User: Which surface of acyl carrier protein does this 91-residue minibinder cover?

Target sequence: MSPVEEKVKEIVIKIVRKPELDFTPTTTFKDMNADSLDIVQILVALEDAFDIEIIDEEMKEIANMGEFVAYIERKVAARKAA

Starting binder sequence: SASAEIAELTRLLSEARSALSGYIKGEGVTSKDVVKAARDATRSLSKAEHLTEEEREAFTEGIREVLKQAEEHAKETGDKDPSGVDWLANN

The two are predicted to dock like this:
Amino acid sequence: MSPVEEKVKEIVIKIVRKPELDFTPTTTFKDMNADSLDIVQILVALEDAFDIEIIDEEMKEIANMGEFVAYIERKVAARKAA
Amino acid sequence: SASAEIAELTRLLSEARSALSGYIKGEGVTSKDVVKAARDATRSLSKAEHLTEEEREAFTEGIREVLKQAEEHAKETGDKDPSGVDWLANN
């Protein structure tokens, strides 16, 4: 598990408050019963944790945690290159 | 300070509620505008250090209600804005 994936998992579990959460590449926010505020809180927490900007329009293409983690990894990599 | 944080959060929540009202009334406000206002309030809330548990919960629920009402309006009107509340409700 990458450091980014570890941090994403940590933040998601904390906000959704489901310690038994099965965090797999195919898990969705809906599987976690995350409501809209939970999702917004996750996005805000990740922006703060990694000093990145999460673009809402880009999120529409993301169907599960695997794709979400990959998106965050791309943003983190781009942040470091800047 | 607690009073400065409460003032800022009150302003941001008021802006989110105003955006929600404009969205529901069809006054040129999009669900993306509502989500952005909710995100701004959420960011300020996450950075607040001096709130009581009661105050934090009240602001949290205020923001949650704004998002919930925008989602209900979007569903009722068939608003499929891919950058707005529709994608939040369907993830």

Advisor: It covers a mostly helical face. The target's L37, I39, V40, L43, V44 and M59 form a hydrophobic patch, bordered by S36, the acidic D35, E47, D56 and E57, and the basic K30 and K60. All structures and binding effects discussed here are computed, not measured.

User: I'll call the best design so far the parent. Binder P82, in a loop, grazes target K60, and binder L88, in helix 4, packs against target S36, I39 and V40. True or false: P82E/L88N is predicted to favor binding.

Advisor: False; predicted binding is about the same, so the parent stays. E82 rests against target K60, while N88 leaves the hydrophobic patch and only brushes K60. The substitutions may offset each other, but neither is tested alone.

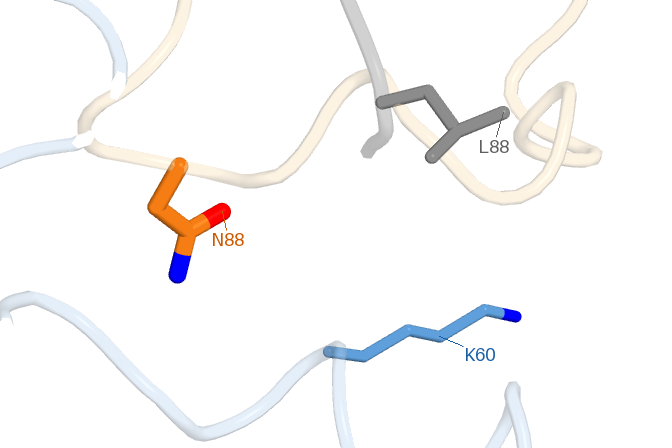
L88N near target K60, with the old binder laid onto the new pose; in close-ups the old side chain is gray, the new one orange and target residues blue. Here and below, any dashes link polar atoms that lie close in one sampled model; the text counts only contacts that most of the models share.

User: Binder S83, in the same loop, lies against target E57. Is S83K a predicted gain-of-affinity substitution?

Advisor: No, computed affinity is essentially unchanged, and it is not kept. K83 packs against target D56 and E57 and forms a salt bridge with E57. Water competes for exposed charges, which may explain the lack of benefit.

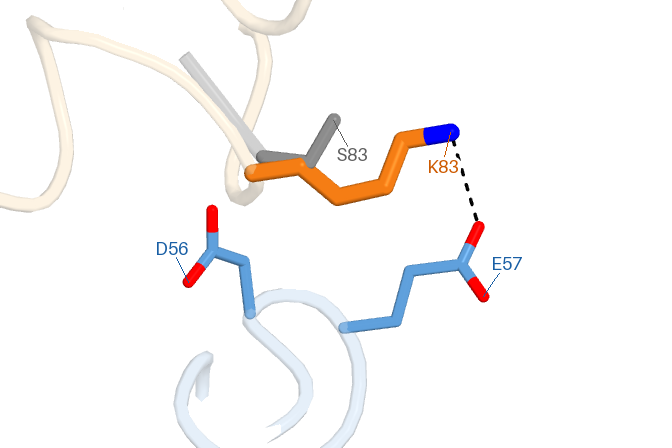
S83K with target D56 and E57.

User: Binder I63, in helix 3, packs against target L37. Does I63L tend to improve or spoil modelled binding?

Advisor: It seems to do neither, so I63 stays. Leucine barely reaches target L37, while binder R64 gains a salt bridge with target D38, possibly compensating.

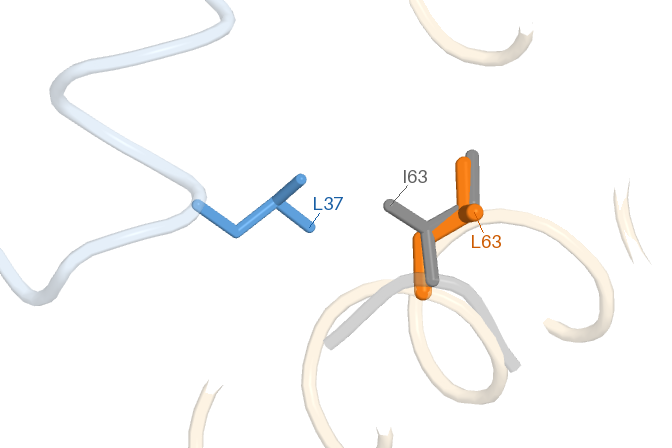
I63L with target L37.

User: The binder's last residue, N91, makes a backbone hydrogen bond with target K30. What happens to binding with N91L?

Advisor: Predicted binding increases, and this variant becomes the parent. L91 packs against target F29, I39 and I62, while binder N90 takes up hydrogen bonding to K30. Leucine probably helps by covering nonpolar surface that suits asparagine poorly.

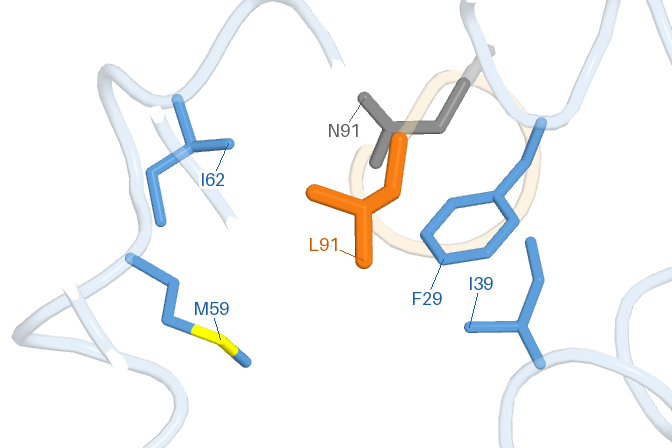
N91L with target F29, I39, M59 and I62.

User: Binder P82 still just grazes target K60. True or false: relative to the new parent, P82A would favor binding.

Advisor: False; it is predicted to disfavor binding and is dropped. A82 has no lasting target contact, and binder S83 loses target E57. Proline's rigidity may help position the loop in this parent.

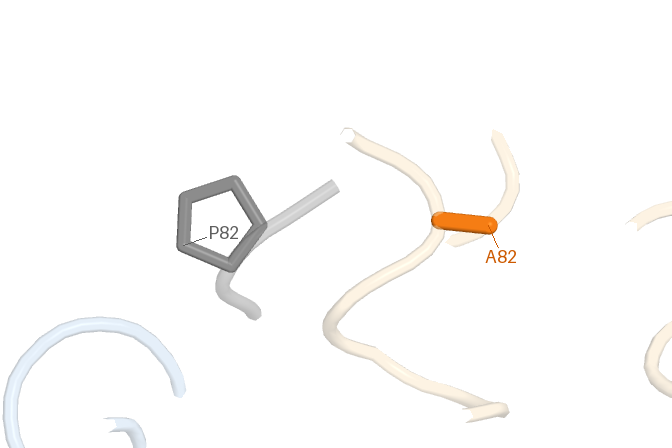
P82A, with the old binder laid onto the new pose and no target residue close enough to draw.

User: In binder helix 2, K32 forms a salt bridge with target E57, and A38 brushes target V40. Does K32Q/A38S bring a gain in affinity?

Advisor: No, predicted affinity is about level, and the parent stands. Q32 barely reaches target E57, and S38 still only brushes V40. The salt bridge appears dispensable.

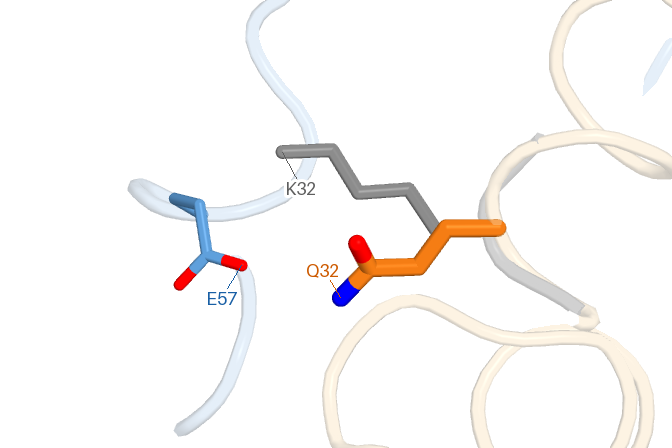
K32Q with target E57.

User: Binder D86, in helix 4, has no stable target contact, and P82 skims target K60. Does P82A/D86F tend to improve or spoil binding?

Advisor: It tends to improve predicted binding, and the pair is carried forward. F86 packs against target S36, and the backbone of A82 hydrogen-bonds to target K60. Binder R39 gains contact with target V44 but loses its salt bridge to D56.

Since P82A alone is unfavorable, D86F probably makes the difference, though it may depend on its partner. It adds packing and removes a negative charge near an acidic target.

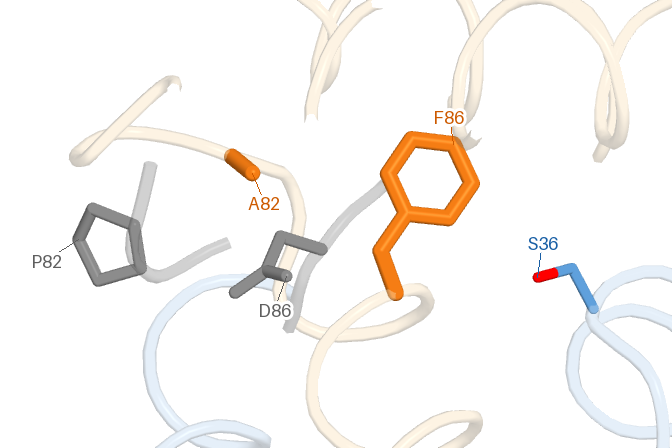
P82A/D86F with target S36, with the old binder laid onto the new pose.

User: Binder R39, in helix 2, packs against target V40 and V44, forms a salt bridge with E47 and hydrogen-bonds to the I54 backbone. What happens with R39A?

Advisor: Predicted binding stays put, and R39 remains. Alanine loses both polar interactions and hardly reaches the target valines. The contacts don't explain why so much can go at no apparent cost.

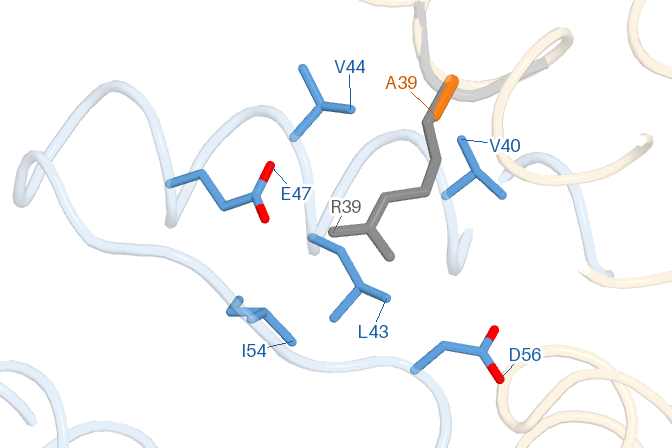
R39A with target V40, L43, V44, E47, I54 and D56.

User: Binder A38 only skims target V40. True or false: A38V would favor binding.

Advisor: False; modelled binding is unaffected, so A38 stays. Valine does pack against target V40, but binder I63 loses target L37, perhaps trading one hydrophobic contact for another.

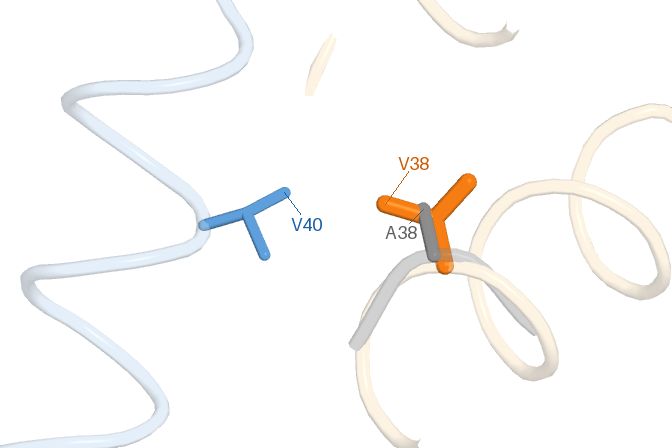
A38V with target V40.

User: In the binder's loop, D81 grazes target K60, and S83 now hydrogen-bonds to target D56. Is D81S/S83L a gain-of-affinity pair?

Advisor: No, it reduces predicted affinity and is set aside. S81 makes no lasting contact, L83 lies against target K60, and binder A82 loses its hydrogen bond to K60. Losing the loop's polar anchors may be the cost, but neither substitution can be blamed individually.

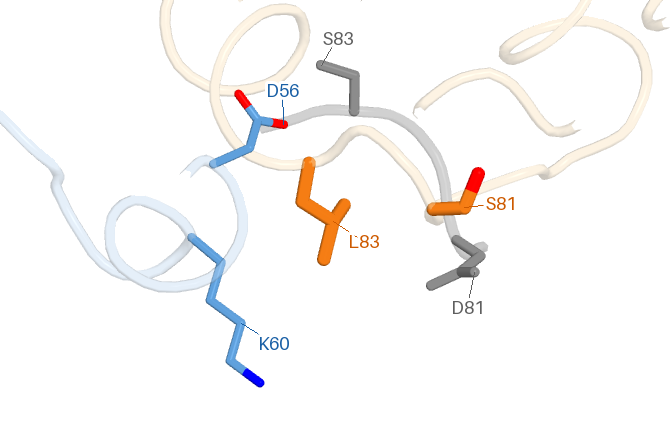
D81S/S83L with target D56 and K60.

User: Binder E71, in helix 3, hydrogen-bonds to target S36. Does E71Q improve or spoil binding?

Advisor: Neither, by the predictions, and it is not adopted. Glutamine keeps the hydrogen bond, so the charge seems unnecessary.

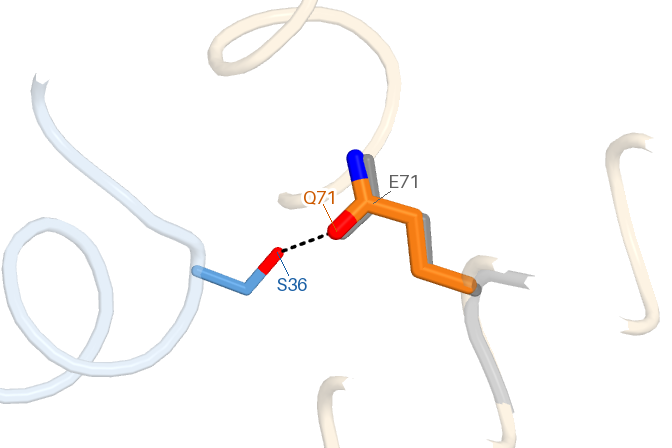
E71Q with target S36.

User: Binder R43, in helix 2, packs against target V44 and forms salt bridges with E47 and D48. Binder L91 by now only brushes target T28, K30 and I62. What does R43N/L91A do?

Advisor: Computed binding holds steady, as does the parent. N43 keeps only the contact with target V44, and A91 grazes T28 and K30. The salt bridges look expendable, and L91 probably matters less now that it has left its earlier hydrophobic site.

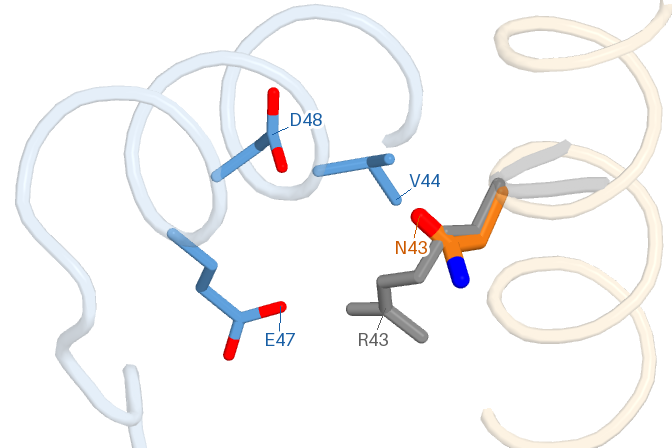
R43N with target V44, E47 and D48.

User: Binder L67, in helix 3, packs against target S36, L37 and V40. True or false: L67I would favor binding.

Advisor: False; binding is predicted to be similar, so L67 stays. Isoleucine covers the same target residues, suggesting that either hydrophobic shape fits.

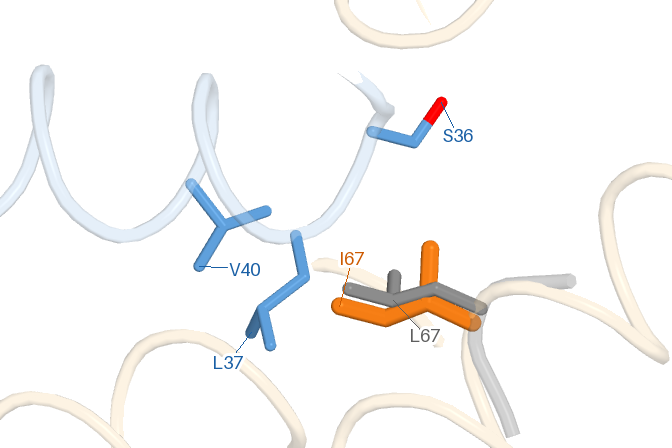
L67I with target S36, L37 and V40.

User: Binder K32 now lies against target D56 and pairs with E57, but sits near the like-charged K60. Binder R39 still contacts target V40, V44, E47 and I54. Does K32L/R39K raise affinity?

Advisor: No, expected affinity is about the same, and neither is kept. L32 retains only target D56, while K39 preserves everything but the hydrogen bond to I54. At binder position 32, lost attraction and relieved repulsion may cancel.

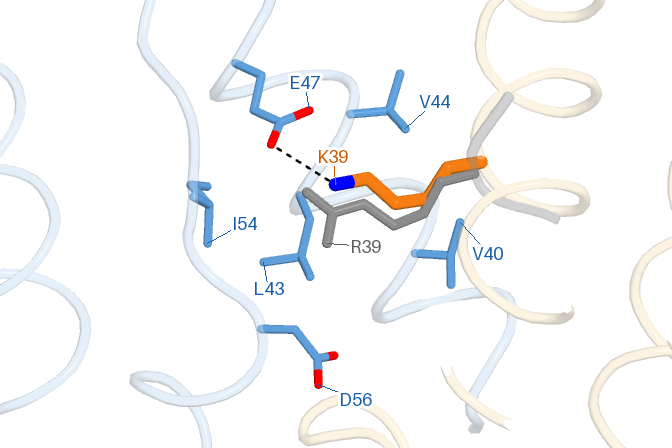
R39K with target V40, L43, V44, E47, I54 and D56.

User: With binder K32 beside target D56, E57 and K60, does K32N tend to improve or spoil binding?

Advisor: It seems to do neither in the predictions, so the parent stands. Asparagine merely brushes target D56. As with glutamine and leucine, the result suggests that this position contributes little overall.

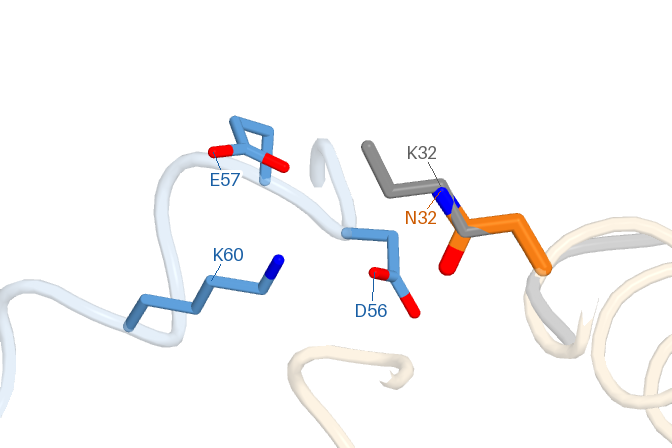
K32N with target D56, E57 and K60.

User: Binder E71 has its hydrogen bond to target S36. What happens if E71D is introduced?

Advisor: Predicted binding stays about level, and E71 remains. The shorter aspartate barely reaches target S36, so even the hydrogen bond appears optional.

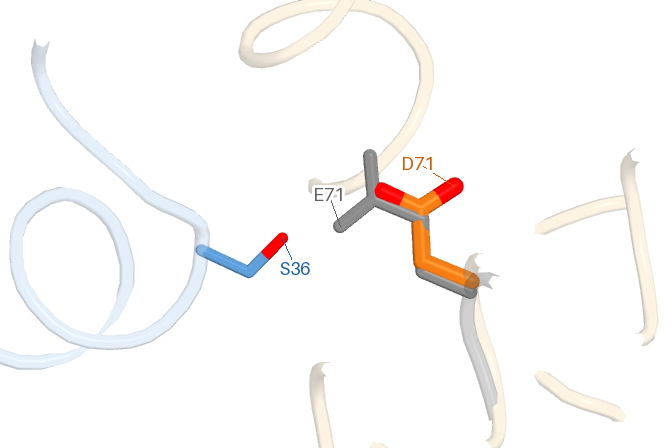
E71D with target S36.

User: Binder A89, in helix 4, lightly touches target K30, A34, S36 and I39, and binder A38 skims target V40. True or false: A38V/A89N would favor binding.

Advisor: False; it is predicted to disfavor binding and is dropped. V38 again packs against target V40. N89 presses against target D35 and I39 and hydrogen-bonds to S36, while binder F86 loses S36. Because A38V alone is neutral, A89N is the likely cause, perhaps by crowding helix 4 out of position.

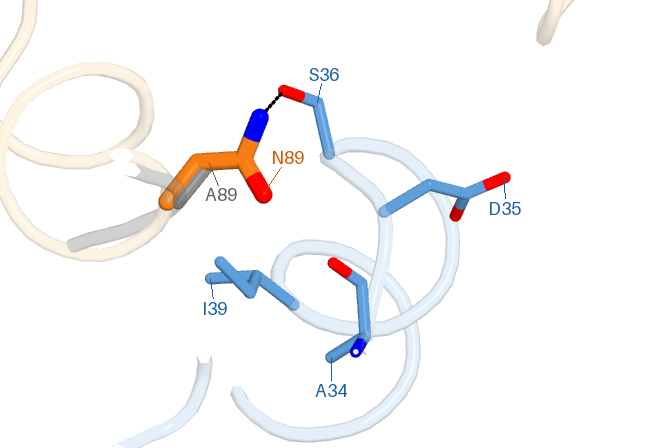
A89N with target A34, D35, S36 and I39.

User: In binder helix 4, G84 makes a backbone hydrogen bond to target D56, and F86 packs against target S36. Does G84H/F86N bring a gain in affinity?

Advisor: No, predicted affinity falls sharply, and the parent is retained. H84 lies against target D56, E57 and K60 and hydrogen-bonds to E57, but the backbone bond is gone, and N86 has no stable target contact. Added bulk where glycine sat close, loss of aromatic packing, or both could be responsible.

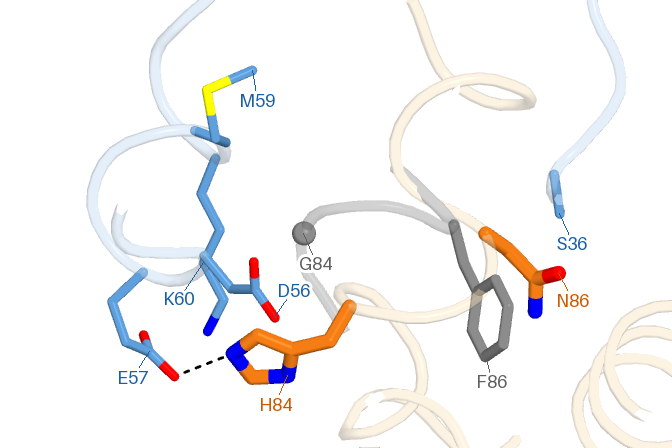
G84H/F86N with target S36, D56, E57, M59 and K60.

User: Binder A89 sits lightly against target K30, A34, S36 and I39. Does A89W tend to improve or spoil binding?

Advisor: It tends to spoil predicted binding, so A89 stays. Despite its size, tryptophan only grazes target F29, K30 and I39. Together with the asparagine result, this suggests room for only a small side chain.

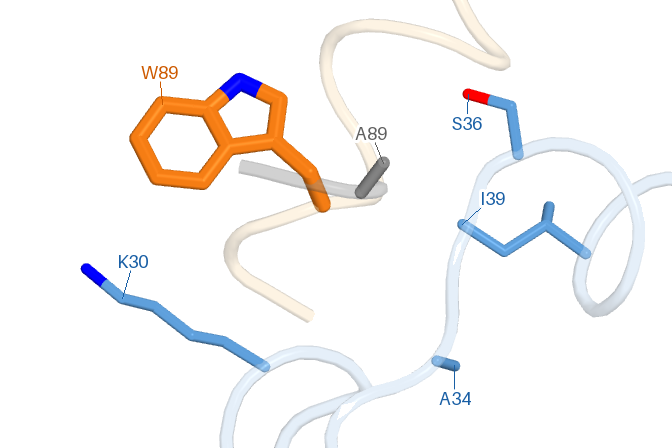
A89W with target K30, A34, S36 and I39.

User: Which design is best overall, and what does this target want from a binder?

Advisor: The best carries P82A/D86F/N91L. It is predicted to bind far better than the starting design, with a confidently modelled interface.

Final binder sequence: SASAEIAELTRLLSEARSALSGYIKGEGVTSKDVVKAARDATRSLSKAEHLTEEEREAFTEGIREVLKQAEEHAKETGDKDASGVFWLANL

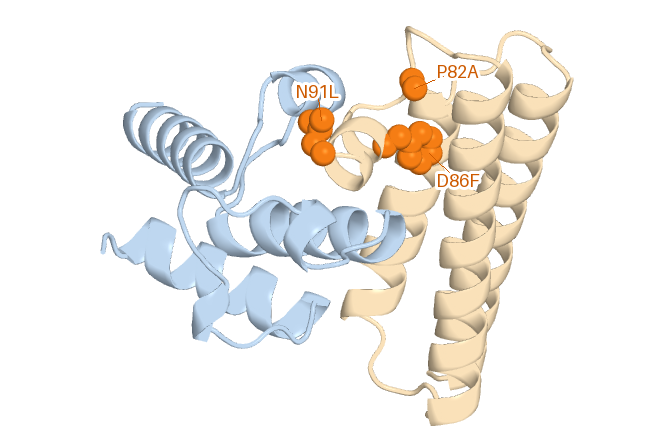
The whole final complex, with the target pale blue, the binder pale orange and side chains that differ from the start as orange spheres.

The predictions favor nonpolar side chains on binder helix 4. V85 covers target S36, I39 and V40, F86 rests on S36, W87 on K60, and L88 on F29, I39, M59 and I62, though these roles come largely from contacts rather than single substitutions. Leucine at binder position 91 helps when introduced but later appears replaceable. Binder T42, I63 and L67 cover the target's stretch from L37 to V44, and either leucine or isoleucine serves at 63 and 67.

The predictions also favor keeping binder G84 and A89 small and preserving the hydrogen bonds from binder residues 82 to 84 to target K60 and D56. The charged residues at binder positions 32, 39, 43 and 71 tolerate replacement, so extra salt bridges look unpromising. The changes to avoid are larger side chains at binder position 89, P82A without D86F, the D81S/S83L pair and, above all, G84H/F86N.